# Minibinder design against an EVE domain-containing protein

The target is an EVE domain-containing protein from a Planctomycetota bacterium.

Target sequence: MTDMLIYWRDYRKNAEGPIPAWHSNAKLLAELLPGDRLWFVTSGKNLRQEAEQAGFLVAVWQVQEAKENPGDDPAYPKADYCYRIVASEGESVVLDEPVLVDHILRPEGRDKAVSIGRFLQGPRKLDDQKVRLLRAAAGPKMALKWLTGKRGLSVSGVQE

Starting binder sequence: MSKRPLYIVTFEKGDDEYKIIVAKRENGNYEVFILAKDKKTGEEKKIFSAEFDSYDEAFNLFAEIVEVYLKQLGDGVKVTVEVLQ

Predicted starting complex, target first:
Amino acid sequence: MTDMLIYWRDYRKNAEGPIPAWHSNAKLLAELLPGDRLWFVTSGKNLRQEAEQAGFLVAVWQVQEAKENPGDDPAYPKADYCYRIVASEGESVVLDEPVLVDHILRPEGRDKAVSIGRFLQGPRKLDDQKVRLLRAAAGPKMALKWLTGKRGLSVSGVQE
Amino acid sequence: MSKRPLYIVTFEKGDDEYKIIVAKRENGNYEVFILAKDKKTGEEKKIFSAEFDSYDEAFNLFAEIVEVYLKQLGDGVKVTVEVLQ
């Protein structure tokens, strides 16, 4: 099982679409298999938190499918996005409250005044230790919300 | 299953209580787990578990989780440490 970290620069908490999907040109994401997980992090600035530069976990998706972008969503044309990763609705979670994870993800000794996003460019695989720490940190919020969501995160409904 | 706790760190903030525990199991392995309790209802849940055959690996994870919770909960948290033999 692979756990992937994704920095969601333009986070929108309530974006909806017919299928929760993430569109990207990152080849690493196209290699994901059903049951792999996506850990979405954004900055406090996008969440209007006082710790504007800090990283916050906002969602954990379980992958249903990763493939070449079929191009059936006009917001995400094939010309601009090579790949589409579809979330398993029954196994994916949007956190009710963002969870501070900067202390888990920020490289040691890096200035906290610099946005976490500068250190999380491009998707990356998480090692087992970081996955355990993220699970431990998110546990109170995920345990309370596993049953509520047919709502997925989707970037396909962002622009009109 | 019978578990012998070795260290317990308890965090209390508001109506929430979190116990971070490293324990030795009867099978000789070590488990790190978290119990979350809502003090208003008394409801308690196991929200995390990891098991190791190495004490050093289990204790390292335990210590890191304690540090994560210290930073995550921030000011206003009451911390209690129990060392058991």

All structures and effects described here come from computational predictions assessed at the binding interface, and none is an experimental measurement.

## The binder's helix and fourth strand

The first variant, combining K45W, L61Q and Q72S, is predicted to reduce affinity greatly relative to the parent sequence, meaning the best design so far. Binder K45, on the fourth strand, has no stable contact to lose. On the binder's helix, however, L61 rests against target R132, and Q72 lies against target A137 and hydrogen-bonds to its backbone. Glutamine makes position 61 polar, and serine may be too short to reach A137. The variant cannot be placed reliably on the target, so these explanations are inferences.

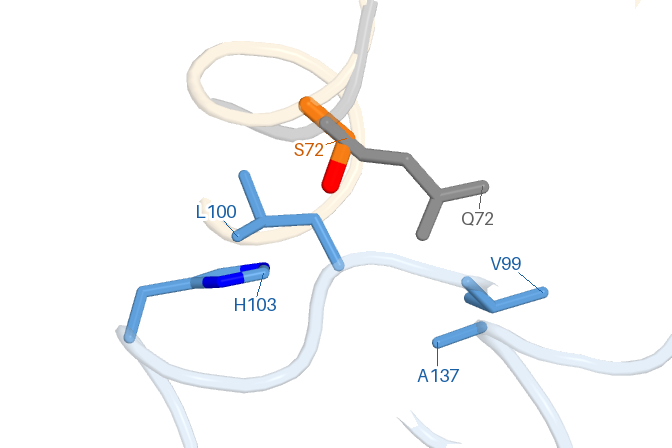
Q72S is overlaid on the parent pose near target V99, L100, H103 and A137, with the old side chain gray, the new one orange and target residues blue. Only one of the repeated predictions is pictured each time, with dashes for its possible hydrogen bonds; some don't hold up in repeat predictions, and the text doesn't count them.

Under K45M, F52I and L61F, predicted binding is severely impaired, and no dependable binding mode emerges. In the parent sequence, both F52 and L61 touch target R132, whose long side chain offers a partly nonpolar surface. The replacements remain hydrophobic but change shape, which suggests that hydrophobicity alone may be insufficient here, although M45 could also contribute.

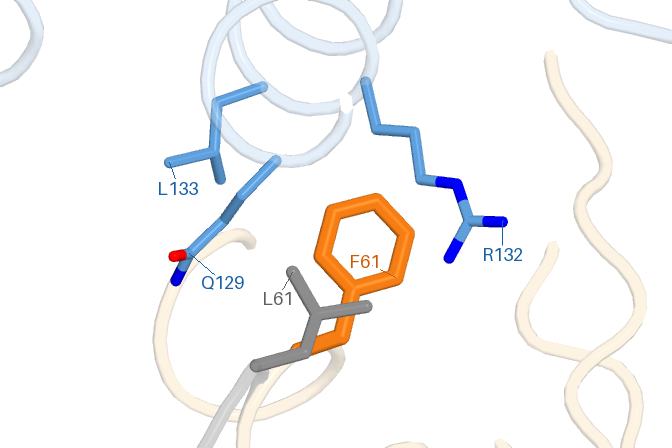
L61F is shown beside target Q129, R132 and L133.

With F48L and Q72N, binding is expected to decrease. Binder F48 spans target R132, R135 and A136, whereas the smaller leucine retains only R135, and binder A50 now meets R132. N72 gives up the glutamine's contacts with A137 and instead hydrogen-bonds to the backbone of target L100. Lost aromatic coverage is a plausible cause, but the edits are not separated. The starting design remains the parent sequence.

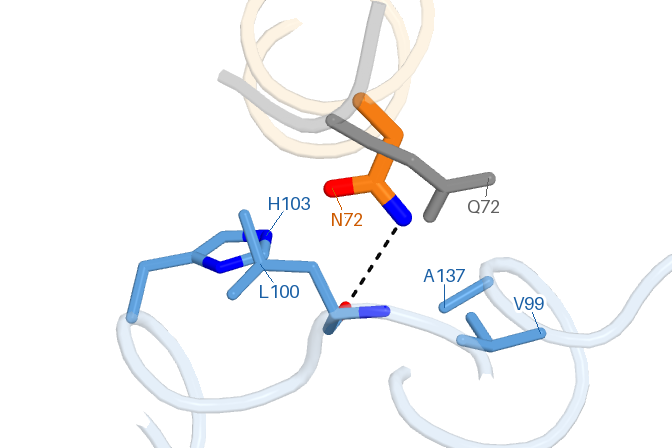
Q72N is shown with target V99, L100, H103 and A137.

## The surface around target A136

Adding I34R alone should make binding far weaker, according to the prediction. Binder I34, on the third strand, sits against the small nonpolar side chain of target A136. Arginine would bring a long, charged group to that spot, close to the positive target R135. Crowding and an uncompensated charge could both explain why the complex is no longer modelled with confidence.

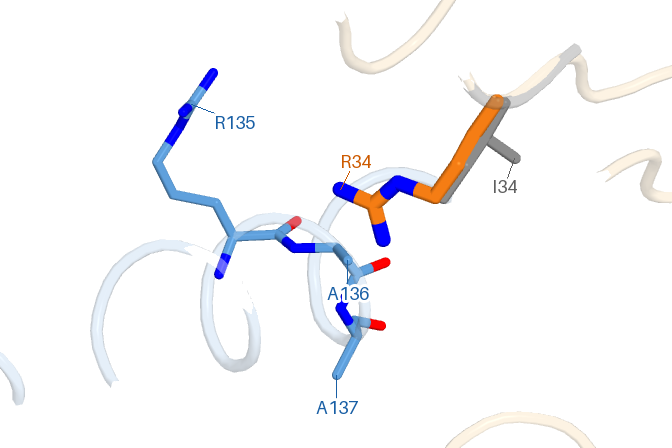
I34R is overlaid on the parent pose beside target R135, A136 and A137.

The computed effect of F48W with E64Y is a large reduction in target engagement. Tryptophan is aromatic, like F48, but may be too bulky for the space by target R132, R135 and A136. Tyrosine replaces the helix glutamate that hydrogen-bonds to target Q129. The prediction yields no trustworthy arrangement in which to distinguish these effects.

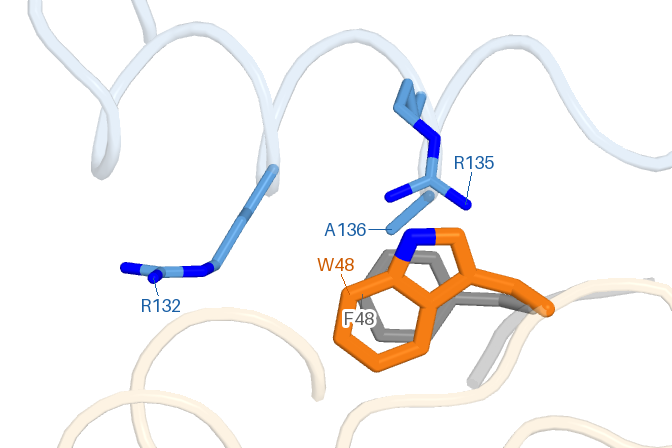
F48W is overlaid on the parent pose against target R132, R135 and A136.

For Y69M with Q72S, the predicted call is much poorer binding. Binder Y69 touches target A136 and hydrogen-bonds to its backbone, as Q72 does with A137. Methionine has no hydroxyl to donate, and serine has little reach. Losing both bonds near the end of the target helix may be why the binder's position becomes uncertain.

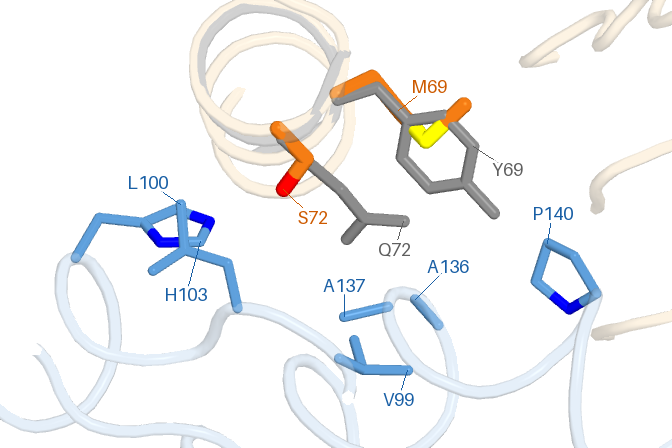
Q72S and Y69M are overlaid on the parent pose near target V99, L100, H103, A136, A137 and P140.

The variant carrying I65W, Y69W and Q72M is classed by prediction as strongly affinity-reducing, with no convincing docked structure. Binder I65 and Y69 both meet target A136, and two tryptophans would probably crowd so close a fit. Methionine also removes the amide with which Q72 can bond to the backbone of target A137.

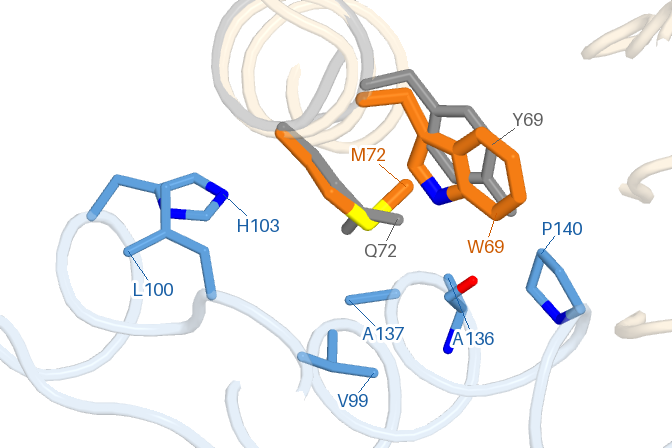
Q72M and Y69W are overlaid on the parent pose near target V99, L100, H103, A136, A137 and P140.

Modelled binding under L61G and I65A is heavily impaired. These edits strip away side-chain bulk that covers target R132 and A136, respectively, and glycine also tends to destabilize a helix. Either an underfilled interface or a loosened binder fold could account for the absence of a well-defined complex.

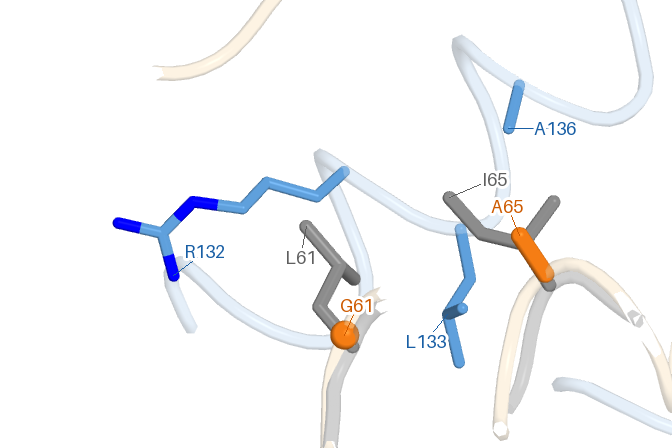
I65A and L61G are overlaid on the parent pose beside target R132, L133 and A136.

Once F48W is paired with E64S, binding is expected to fall sharply, and the pose is again unresolved. Serine is probably too short to keep the bond from position 64 to target Q129. Tryptophan at 48 has now fared badly alongside both a large and a small residue at 64. This casts suspicion on it, although both variants also remove E64.

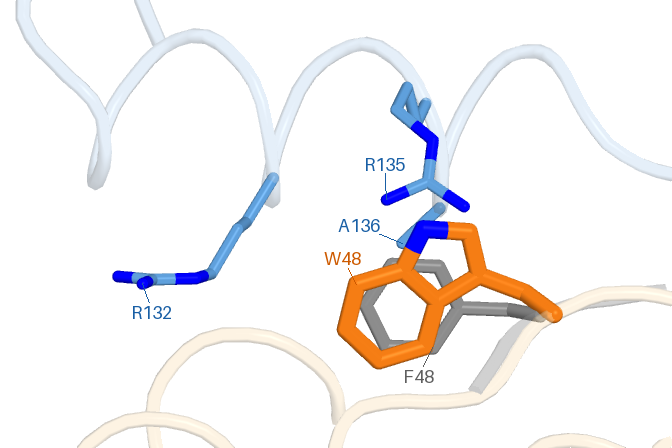
F48W is overlaid on the parent pose with target R132, R135 and A136.

Introducing L61P, Y69L and K71R should leave predicted binding much weaker. Proline is likely to distort the binder helix where it meets target R132, and leucine cannot reproduce the hydrogen bond from Y69 to target A136. Arginine is a milder change for K71, which lies against target H103, but without a credible pose its effect is unknown. The parent sequence is still the starting design.

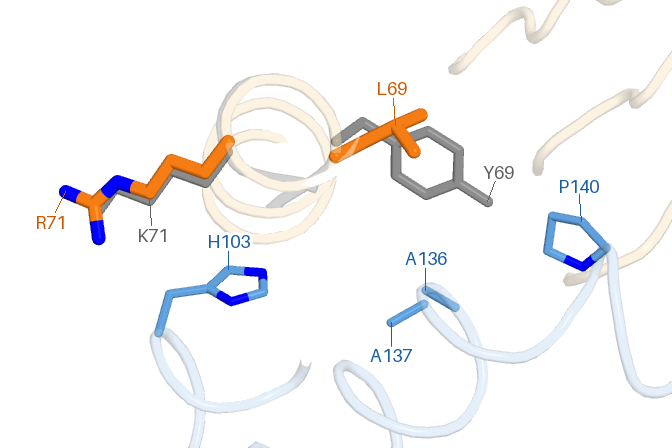
Y69L and K71R are overlaid on the parent pose near target H103, A136, A137 and P140.

## The margins at target H103 and P140

The computed effect of K45R with Q72N is improved target engagement. R45 grazes target P140 and A143, where lysine makes no lasting contact. N72 leaves target A137 and hydrogen-bonds to target H103 and the backbone of L100, so the shorter amide appears to suit this neighboring site. Its presence here makes F48L the likelier culprit in the earlier pairing, though the present gain cannot be assigned to either edit alone. Both enter the parent sequence.

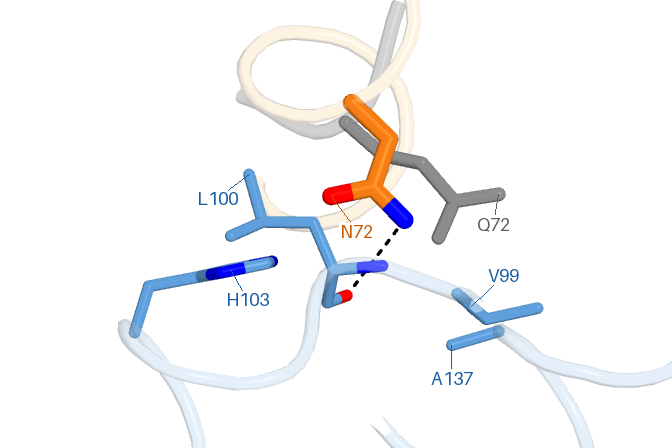
Q72N is shown among target V99, L100, H103 and A137.

For Y18L, I34E and E64D, the prediction is a large loss of binding, with no settled pose. Leucine removes the ring of binder Y18, on the second strand, from target P140. Glutamate places a charge against target A136, so charges of both signs at position 34 now accompany poor results. Aspartate keeps the charge of E64 but may fall short of target Q129 and L133, which E64 reaches in the current parent sequence.

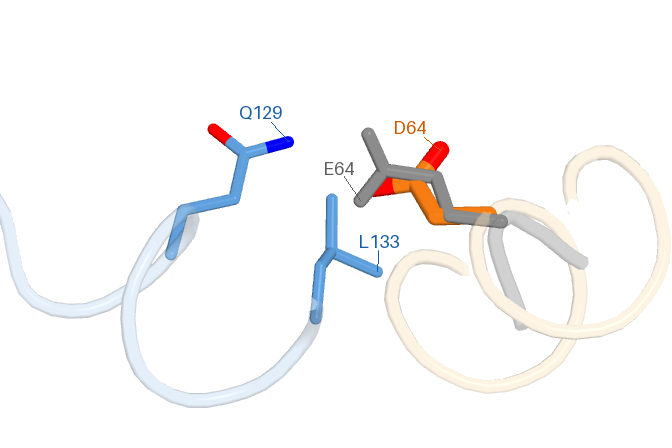
E64D is overlaid on the parent pose beside target Q129 and L133.

The single edit I47V is classed as affinity-enhancing in the prediction. Valine is shorter by one carbon yet keeps the contacts with target G139 and P140. Elsewhere, binder R45 gains a hydrogen bond to the backbone of P140, and N72 settles against target L100. Binder V68 loses contact with target A137, while binder K71 is no longer close to the like charge of target K112. The smaller side chain may let the binder seat itself more favorably, and V47 is carried forward.

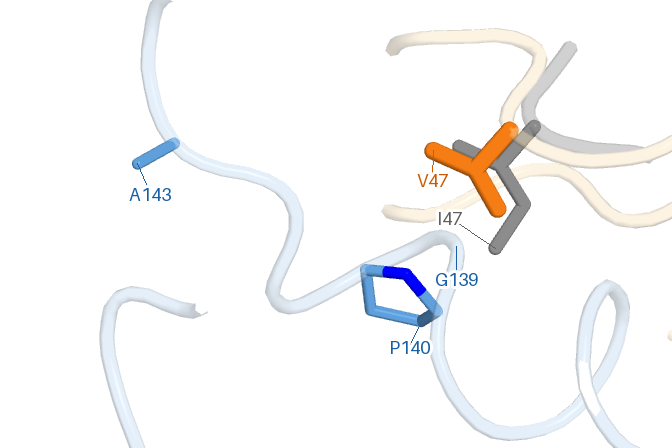
I47V is shown with target G139, P140 and A143.

## The face opposite target R132 and R135

Under A36H, S49E and E64Y, predicted binding is greatly impaired, and the binder finds no reliable placement. Binder A36 only brushes target P140, and histidine may not fit there. S49 hydrogen-bonds to target R135 through the backbone, a bond that glutamate could in principle keep, so the contacts do not explain a penalty at that position. E64Y again removes the carboxylate facing target Q129.

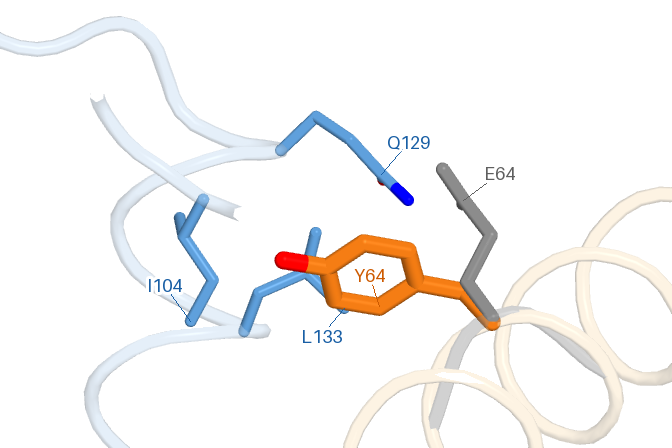
E64Y is overlaid on the parent pose near target I104, Q129 and L133.

With A50E, Y55R and K71Y, binding is expected to increase. Binder A50 has no steady contact in the parent sequence, whereas E50 lies along target R132 and forms salt bridges with both R132 and R135. Y71 keeps the contact with target H103 while removing a positive charge from the vicinity of target K112. Position 55 makes no consistent contact before or after. Charge complementarity is the most evident explanation, though no edit is isolated, and all three join the parent sequence.

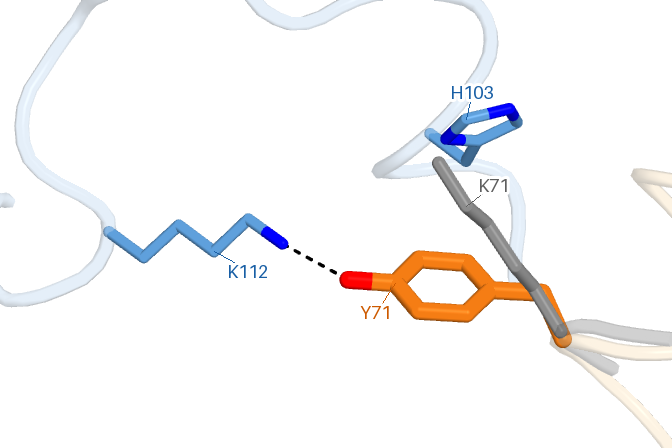
K71Y is shown with target H103 and K112.

Adding R45K, F48Q and E50R is predicted to make binding far weaker, leaving the complex poorly defined. Lysine may not sustain the bond from R45 to the backbone of target P140, and glutamine removes the ring covering target R132, R135 and A136. E50R replaces the salt bridges to those arginines with likely repulsion. The parent sequence is retained.

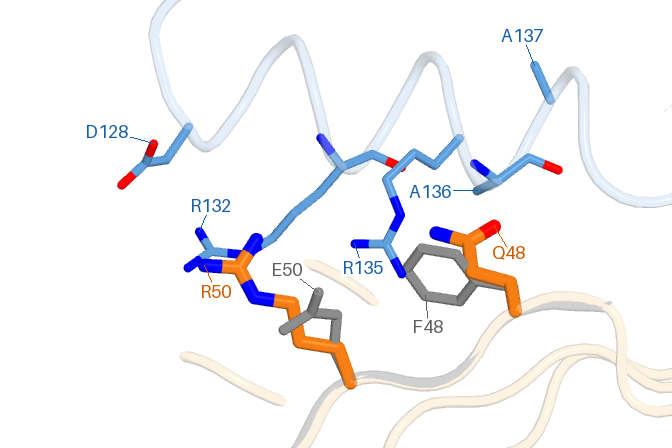
F48Q and E50R are overlaid on the parent pose near target D128, R132, R135, A136 and A137.

## The complete interface

The best design carries K45R, I47V, A50E, Y55R, K71Y and Q72N. It is predicted to bind far better than the starting design, and its interface is modelled with confidence.

Final binder sequence: MSKRPLYIVTFEKGDDEYKIIVAKRENGNYEVFILAKDKKTGEERKVFSEEFDSRDEAFNLFAEIVEVYLYNLGDGVKVTVEVLQ

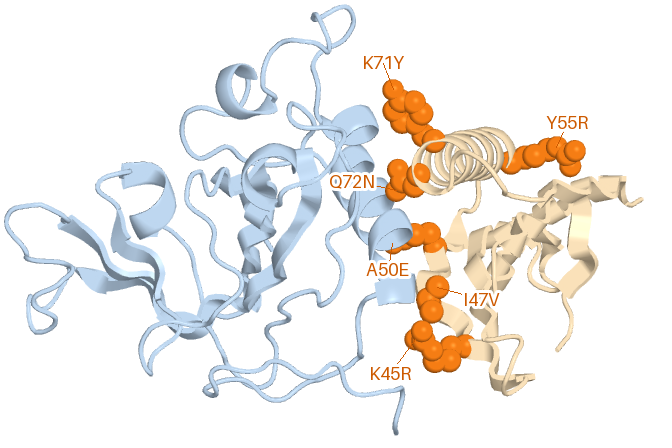
The final complex shows the target in pale blue and the binder in pale orange, with side chains that differ from the start as orange spheres.

## What the target wants from a binder

The predictions favor a closely fitted, largely nonpolar surface over the target helix bearing R132 and A136. Binder I34 and I65 supply medium-sized aliphatic groups against A136, F52 and L61 cover R132, and the ring of F48 spans both and R135. Around this center, they favor polar groups of suitable reach: glutamate at 50 for the target arginines, glutamate at 64 for target Q129, and tyrosine at 69 for the backbone of target A136.

At target G139 and P140, the preferred design has a compact valine at 47, with binder Y18 and R45 also engaging the proline. At the opposite margin, binder E67 and Y71 meet target H103, V68 touches target I104, and N72 bonds to the backbone of target L100.

The predictions disfavor charge at 34, most clearly arginine. With less certainty, because the edits come in combination, they also argue against positive charge at 50, replacing F48, L61, E64 or Y69, markedly enlarging or shrinking I65, and placing glycine or proline in the binder helix.